# Reading a minibinder interface, edit by edit

The target is a bacterial 2'-5' RNA ligase family protein.

Target sequence: MVRRSNREKGATPLENPAVFERPLILTLRMDDPSQDRFDRLREEYFPKERNFIPAHLTLFHKLPGDREREIAATLYDLCGRQEPFSLAATGLVFMGRGVGYRLESSTLPAVRKTLADEWWPWLGAQDRRGFRPHVTVQNKVPPQEARALHRRLEETFAPFEVGAKGLLLWRYLGGPWEPAGSYGFRG

Starting minibinder: MFDIDKGFTPEERRILRLYDPPFQRMLRRLAEMSGGGMSERQAERWFRYYKRYLKAEVRKRLREE

Folding the sequences together gives this model.
Amino acid sequence: MVRRSNREKGATPLENPAVFERPLILTLRMDDPSQDRFDRLREEYFPKERNFIPAHLTLFHKLPGDREREIAATLYDLCGRQEPFSLAATGLVFMGRGVGYRLESSTLPAVRKTLADEWWPWLGAQDRRGFRPHVTVQNKVPPQEARALHRRLEETFAPFEVGAKGLLLWRYLGGPWEPAGSYGFRG
Amino acid sequence: MFDIDKGFTPEERRILRLYDPPFQRMLRRLAEMSGGGMSERQAERWFRYYKRYLKAEVRKRLREE
Repeated sequence: MVRRSNREKGATPLENPAVFERPLILTLRMDDPSQDRFDRLREEYFPKERNFIPAHLTLFHKLPGDREREIAATLYDLCGRQEPFSLAATGLVFMGRGVGYRLESSTLPAVRKTLADEWWPWLGAQDRRGFRPHVTVQNKVPPQEARALHRRLEETFAPFEVGAKGLLLWRYLGGPWEPAGSYGFRG
Repeated sequence: MFDIDKGFTPEERRILRLYDPPFQRMLRRLAEMSGGGMSERQAERWFRYYKRYLKAEVRKRLREE
């Protein structure tokens, strides 16, 4: 077998380093009413030709796929000790080419920090930056369109509660996400 | 159980089979999560979005033939 780095045919289509190229994504499992609410907002505001995943609150964007069993074990243990909790949707976030809802909680940052501390050597720059939990309802539009939506949503915004039920683990497949695990808060 | 073929024409289903190994893996994962820790509503929602993506990809490939 030709090694991936070798110069024979080099980057042949038959060589498959897929284990290292399929990062994992970790998201919050929201209660069903909240999930439905954000999904409807995405159906209304996200470009239809690009709306291929449900609304989500991401904790980690790119975890190592070759560590999946270890990550799963950590998630099982942590979620088994964490009780369900609430977040508050407290405002809107302008995201340049889209709009999201800002979520706040006294608990979620601590949960995320526990995982980040354990996984720190594996985290890329995006996941090492500050944690600003949000749910995107529009993206991939011209900035002018995003600014208009941001203003319109702010005019009628009132805070609301979001139930946190657990964590969801996914494999990134280059477009869709493959389910990898579900971990309920059972504390 | 989830029916991936529903809503596809015979020609589209032929193209859909080219995605078969990733699709079969995905279907097994959805079934596991539906019975294990993800609610049935969440699994159905995920399946709906995944099917939307497949429809777009299958139709694009069919037009390119």

Every structure and outcome here is a computer prediction, and none comes from an experiment.

## Where the binder's helices meet the target

The starting design serves as the baseline until a candidate beats it. The first candidate puts phenylalanine in place of binder Tyr49 and tyrosine in place of Arg52. Tyr49 hydrogen-bonds to target Glu43 and lies against the loop from Asn51 to Pro54. Arg52 forms a salt bridge with target Glu43, hydrogen-bonds to the Asn51 backbone and rests on Phe52. Is predicted binding stronger or weaker?

Much weaker, so the baseline stays. No reliable bound arrangement emerges, which leaves no new contacts to read. Both edits remove a polar link to Glu43 beside the same target loop, and their effects cannot be separated.

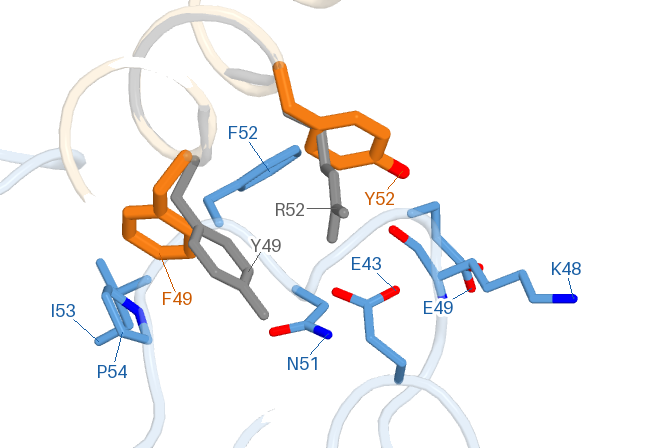
Phenylalanine in place of Tyr49 and tyrosine in place of Arg52 are overlaid on the baseline pose, with old side chains gray, new ones orange, and target residues including Glu43 and Phe52 blue. These views use one predicted model apiece and draw its polar contacts as dashes; the text follows the consensus of the predictions, so the two can differ.

Binder Arg25 forms a salt bridge with target Glu178, and binder Met33 lies across target Pro179, Gly181 and Ser182. Would lysine in place of Arg25, with isoleucine in place of Met33, be a gain or a loss for modelled binding?

Neither one, and the edits are set aside. Lys25 makes no lasting contact, Ile33 touches target Pro179 and Ala180, and binder Met38 now reaches Pro179. The salt bridge appears dispensable, although the rearranged packing could mask its loss.

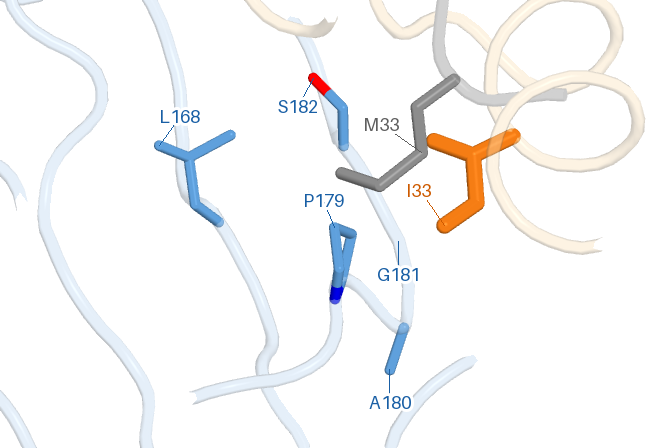
Isoleucine in place of Met33 is shown by target Leu168 and Pro179 through Ser182.

Binder Arg41 pairs with target Asp32 and Asp36, while binder Tyr53 rests on target Phe52 and Pro176. Does aspartate in place of Arg41, with glutamine in place of Tyr53, disrupt the predicted association?

Yes, modelled association suffers, and the baseline stands. The binder cannot be placed with confidence. Losing an aromatic ring against two nonpolar rings is a plausible cause, but any share due to the new aspartate is unknown.

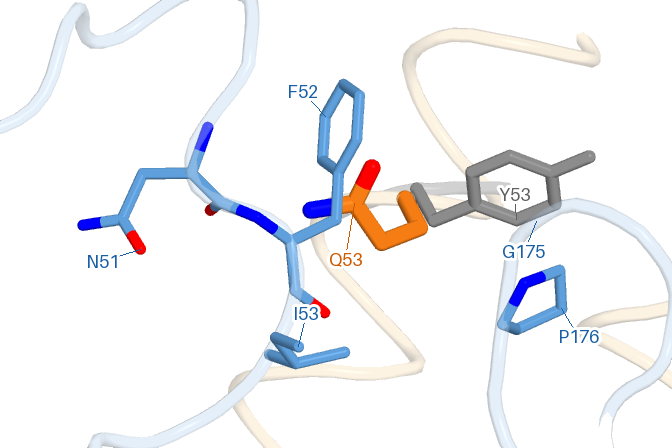
Glutamine in place of Tyr53 is overlaid on the baseline pose near target Phe52 and Pro176.

The next candidate has glycine in place of the binder's Arg29 and leucine in place of Met38. That arginine touches target Pro179 but sits near the positive charge of target Arg171. Met38, in the loop between the helices, only grazes target Leu168, Trp170 and Ser182. Relative to the baseline, would these edits be expected to raise or lower binding?

Raise it, most likely, and this candidate becomes the baseline. Both new residues merely brush the target. However, binder Met33 gains packing against target Trp170, binder Gly36 gains a backbone hydrogen bond to target Ser182, and binder Ser39 hydrogen-bonds to target Asp32, while some packing elsewhere is lost. Relief of charge repulsion may let the binder settle differently, though neither edit is tested alone.

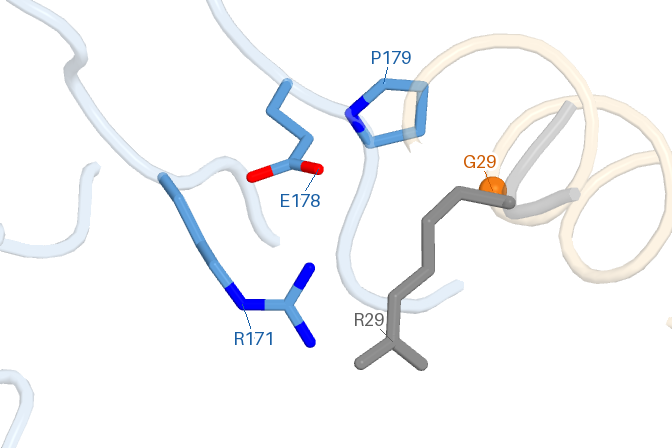
Glycine in place of binder Arg29 is shown with target Arg171, Glu178 and Pro179.

## Beside target Glu43 and Phe52

Binder Arg52 contacts target Glu43, Asn51 and Phe52, whereas binder Glu64 has no regular partner on the target. Does asparagine in place of Arg52, with lysine in place of Glu64, hurt predicted binding?

Yes, it hurts in the model, and neither edit is kept. Neither new residue holds a target contact, and binder Met33, Ser39 and Tyr53 also lose interactions. Position 52 is the likelier cause, since asparagine seems too short to reach the surface that arginine covers.

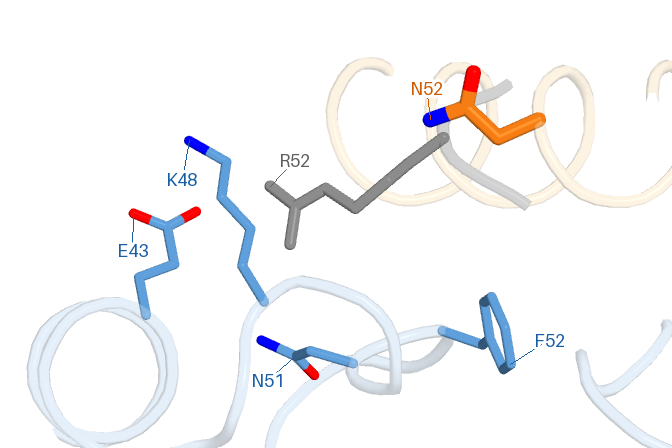
Asparagine in place of Arg52 is shown with target Glu43, Asn51 and Phe52.

Another candidate carries only alanine in place of binder Arg52, the same residue that spans target Glu43, Asn51 and Phe52. Should this edit be avoided?

Yes, predicted binding drops sharply, so arginine stays. There is no dependable pose to inspect, but a lone edit ties the loss to this position. A methyl group presumably offers too little reach and surface to engage the target loop.

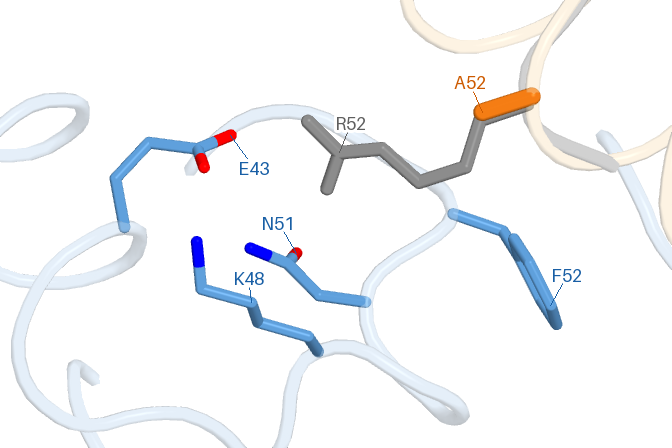
Alanine in place of Arg52 is overlaid on the baseline pose beside target Glu43, Asn51 and Phe52.

## Along helix 1

Binder Ser34 makes no consistent contact with the target. With isoleucine in place of Ser34, which word fits the predicted binding: stronger or weaker?

Stronger, by a large computed margin, and the edit joins the baseline. Ile34 itself also stays off the target. Nearby, a backbone hydrogen bond to target Arg29 passes from binder Gly37 to Gly36, and binder Leu38 packs against that arginine. Binder Arg45 also gains contact with target Pro54. The effect seems indirect: a larger hydrophobic side chain may steady the end of the helix and position the adjoining loop.

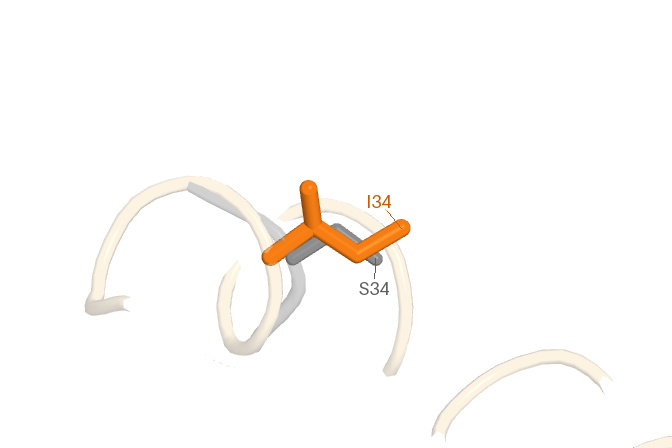
Isoleucine in place of Ser34 is shown with no target residue near enough to draw.

Binder Phe23 and Leu27 likewise lack lasting target contacts. Would valine in place of Phe23, with glutamine in place of Leu27, be a gain or a loss for modelled binding?

A predicted gain, and both edits enter the baseline. Neither new residue engages the target, and binder Arg45 gives up its contact with target Pro54. The contacts do not explain this improvement.

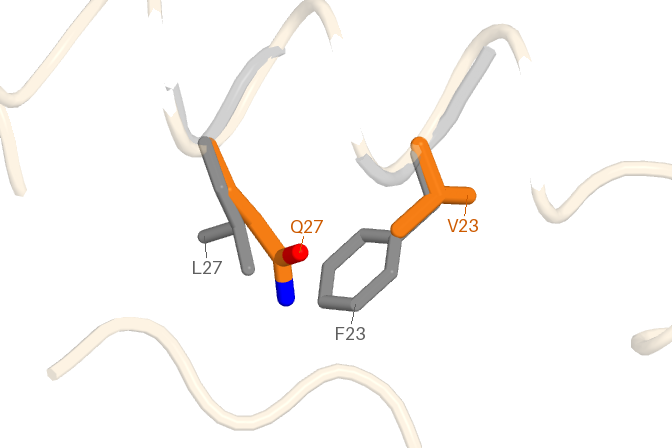
Valine in place of Phe23 and glutamine in place of Leu27 are shown with no target residue in drawing range.

## Around target Pro179, Phe52 and the acidic residues

Binder Leu30 rests on target Pro179, and binder Ala56 on target Phe52. Does alanine in place of Leu30, with leucine in place of Ala56, disrupt the predicted association?

Yes, modelled association is weakened, and the baseline holds. Leu56 still meets Phe52, but Ala30 scarcely reaches Pro179, and contacts shift around binder Met26, Leu38, Arg41 and Gln42. Thinner hydrophobic cover on the proline is a reasonable explanation, although the larger residue at position 56 may contribute.

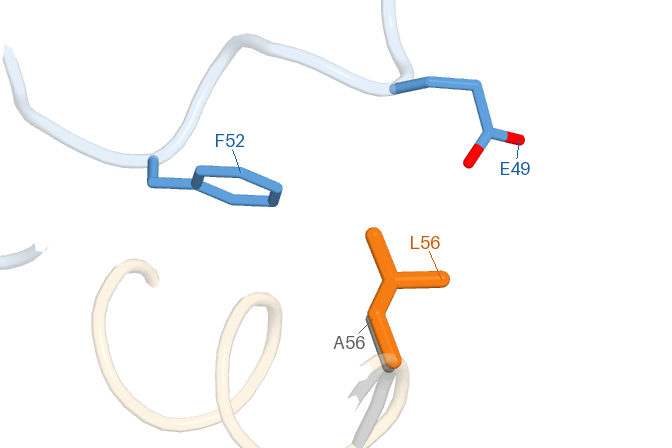
Leucine in place of Ala56 is shown with target Glu49 and Phe52.

Now arginine goes in place of both binder Ala56, which touches target Phe52, and binder Glu65, which has no steady target partner. Would this be expected to raise or lower binding relative to the baseline?

Neither; it would likely leave binding about the same, and the edits are not adopted. Arg56 keeps the Phe52 contact and Arg65 stays free. Position 56 apparently has room for a long side chain, which adds to the suspicion that trimming Leu30 drives the previous result.

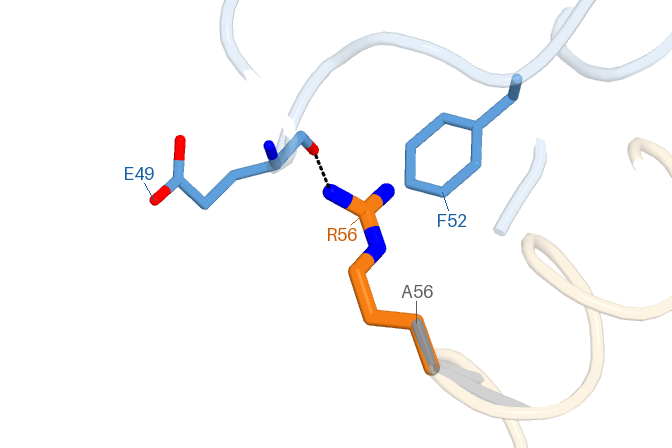
Arginine in place of Ala56 is shown with target Glu49 and Phe52.

Binder Met26 touches target Pro179. Binder Arg41 lies against target Asp32 and Asp36, forming a salt bridge with the latter. Does tyrosine in place of Met26, with glutamate in place of Arg41, hurt predicted binding?

No, it is essentially unchanged in the model, and the baseline remains. Tyr26 covers target Glu178 as well as Pro179, while Glu41 brings negative charge close to both aspartates. Either the added packing offsets the repulsion, or this salt bridge contributes little, as is common where water competes for charged groups.

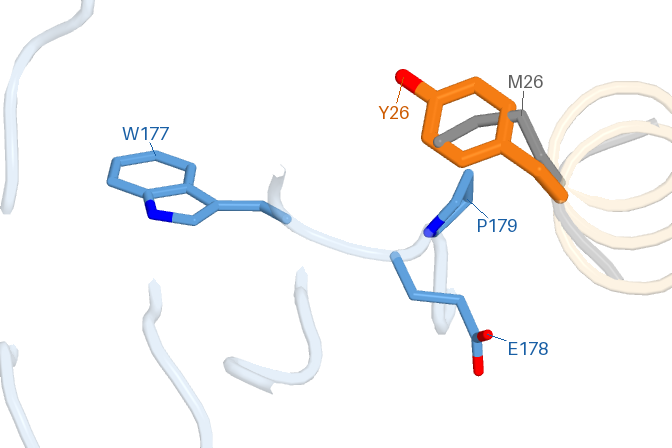
Tyrosine in place of Met26 is shown with target Trp177, Glu178 and Pro179.

The binder's Arg25 and Arg41 form salt bridges with target Glu178 and Asp36, respectively. Should glutamate in place of Arg25, with leucine in place of Arg41, be avoided?

Not necessarily; the pair is predicted to be neutral, though it is not carried forward. Glu25 sits near the like-charged Glu178, and Leu41 leans on target Asp32. With both bridges gone at no clear cost, neither seems central to the interface.

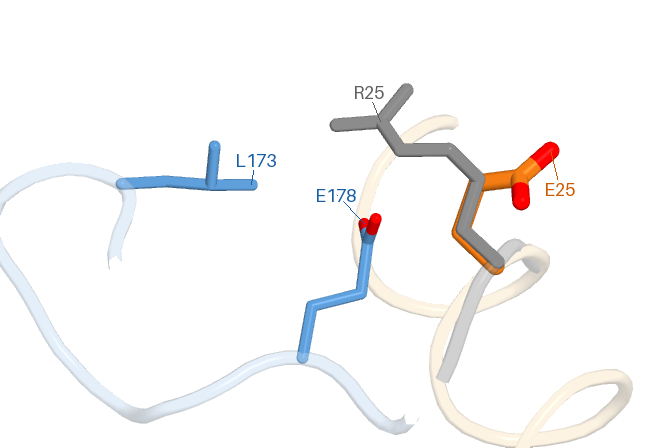
Glutamate in place of Arg25 is shown with target Leu173 and Glu178.

## The connecting loop and its flanking helices

Binder Leu38 nestles against target Arg29 and Leu168, and binder Tyr50 against target Pro176. With lysine in place of Leu38 and phenylalanine in place of Tyr50, is predicted binding stronger or weaker?

Far weaker in the model, so both edits are dropped. Lys38 only skims its neighbours, and the hydrogen bonds from binder Gly36 to target Ser182 and binder Ser39 to target Asp32 disappear. Phe50 keeps Pro176 and adds target Leu14, which binder Tyr19 and Pro22 also reach. The likelier problem is a positive charge placed beside a leucine and an arginine, though the paired edits leave this unproven.

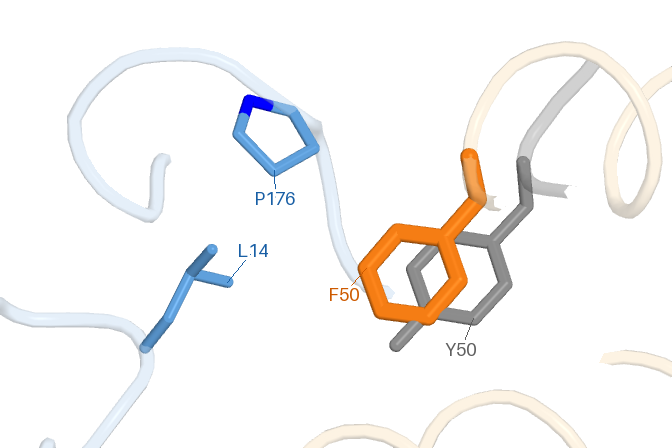
Phenylalanine in place of Tyr50 is shown with target Leu14 and Pro176.

Binder Arg45 forms salt bridges with target Asp36 and Asp39, and binder Tyr53 lies on target Phe52 and Pro176. Would lysine in place of Arg45, with phenylalanine in place of Tyr53, be a gain or a loss for computed binding?

Neither one, and the baseline is retained. Lys45 keeps both bridges and Phe53 keeps both ring contacts, with some reshuffling elsewhere. Positive charge at 45 and an aromatic ring at 53 appear sufficient, even without the tyrosine hydroxyl.

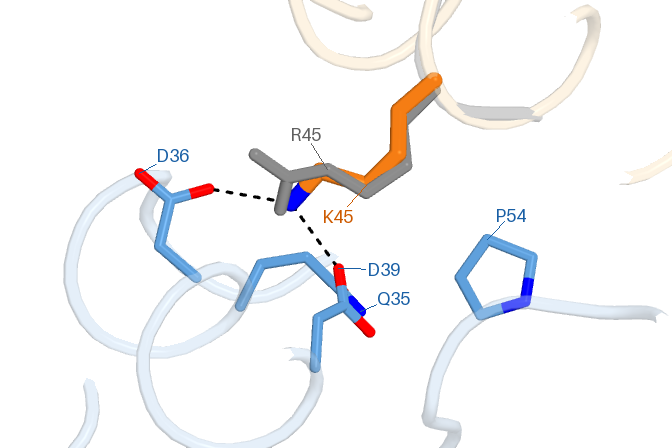
Lysine in place of Arg45 is shown with target Gln35, Asp36, Asp39 and Pro54.

Binder Gly37 lightly touches target Arg29 and Ser182, while binder Trp46 fits against target Ile53, Pro54, Trp170 and Trp177. Does glutamate in place of Gly37, with methionine in place of Trp46, disrupt the predicted association?

Yes, severely in the model, and the candidate is discarded. Glu37 gains several contacts, including a salt bridge with target Arg186. Yet binder Gly36 loses its backbone hydrogen bonds, Met46 misses target Ile53, and binder Met33 leaves target Leu168. Methionine may fill this hydrophobic site less well than a broad indole ring, the turn may need glycine's flexibility, or both.

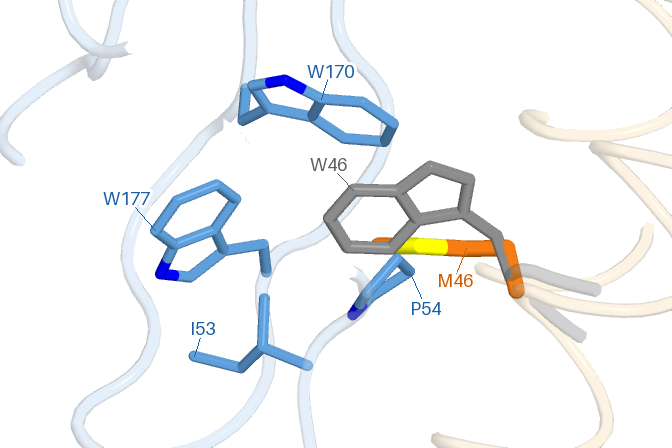
Methionine in place of Trp46 is shown with target Ile53, Pro54, Trp170 and Trp177.

Binder Gly29 just brushes target Pro179, and binder Met33 spreads over target Leu168, Trp170, Pro179, Gly181 and Ser182. Would lysine in place of Gly29, with phenylalanine in place of Met33, be expected to raise or lower binding relative to the baseline?

Lower it, most likely, so the baseline stays. Phe33 retains methionine's partners. Lys29 touches target Glu178 and Pro179, but both it and binder Arg25 now sit near target Arg171. Renewed repulsion would fit the earlier gain when arginine leaves position 29, though a poorer fit by phenylalanine remains possible.

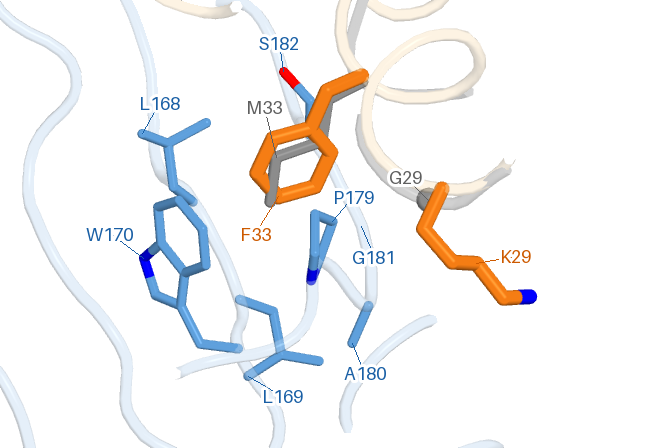
Phenylalanine in place of Met33 and lysine in place of Gly29 are shown near target Leu168, Trp170 and Pro179.

Binder Arg52 bridges to target Glu43, hydrogen-bonds to the Asn51 backbone and lies against Phe52. Does glutamine in place of Arg52 hurt predicted binding?

No, modelled binding is about the same, and the baseline keeps its arginine. Gln52 loses both polar links but still rests on Phe52. Since asparagine loses that contact and alanine fares very poorly, reaching the ring probably matters more than carrying a charge.

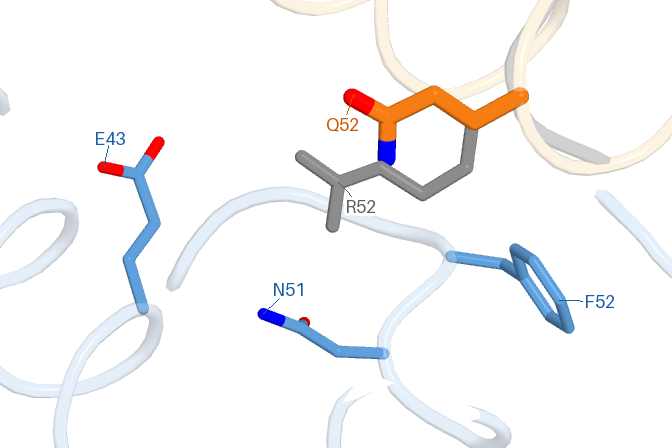
Glutamine in place of Arg52 is shown with target Glu43, Asn51 and Phe52.

## The whole interface

The best design differs from the start by binder Val23, Gln27, Gly29, Ile34 and Leu38. Its predicted binding is far better, and its interface is modelled with confidence.

Its sequence: MFDIDKGFTPEERRILRLYDPPVQRMQRGLAEMIGGGLSERQAERWFRYYKRYLKAEVRKRLREE

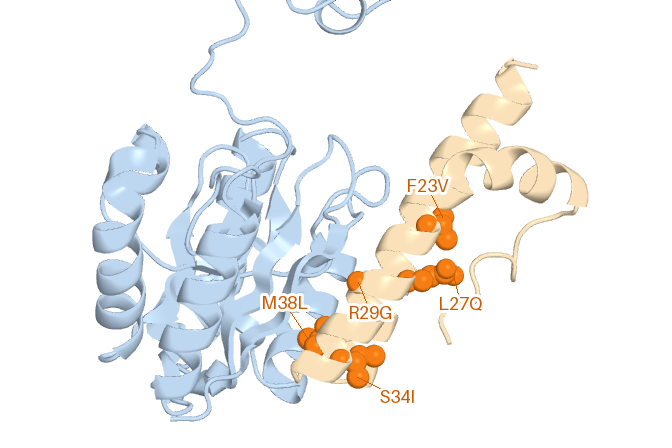
The whole complex is shown with the target pale blue, the binder pale orange and side chains that differ from the start as orange spheres.

The predictions favor an aromatic face on binder helix 2: Trp46 against target Ile53, Pro54, Trp170 and Trp177, with rings at 49, 50 and 53 covering the Phe52 and Pro176 loops. Binder position 52 needs the reach to meet target Phe52, as arginine and glutamine have. Either arginine or lysine at 45 suits target Asp36 and Asp39.

On helix 1 and the loop, they favor hydrophobic Leu30, Met33 and Leu38 around target Pro179 and Leu168, with isoleucine at 34 and a glycine turn whose backbone can bond to target Arg29 and Ser182. Binder positions 25, 41 and 56 appear more tolerant.

They disfavor short side chains at binder position 52. Less certainly, because the edits come in pairs, they also disfavor positive charge at 29 or 38, trimming Leu30, replacing Gly37, and removing the rings at 46 or 53.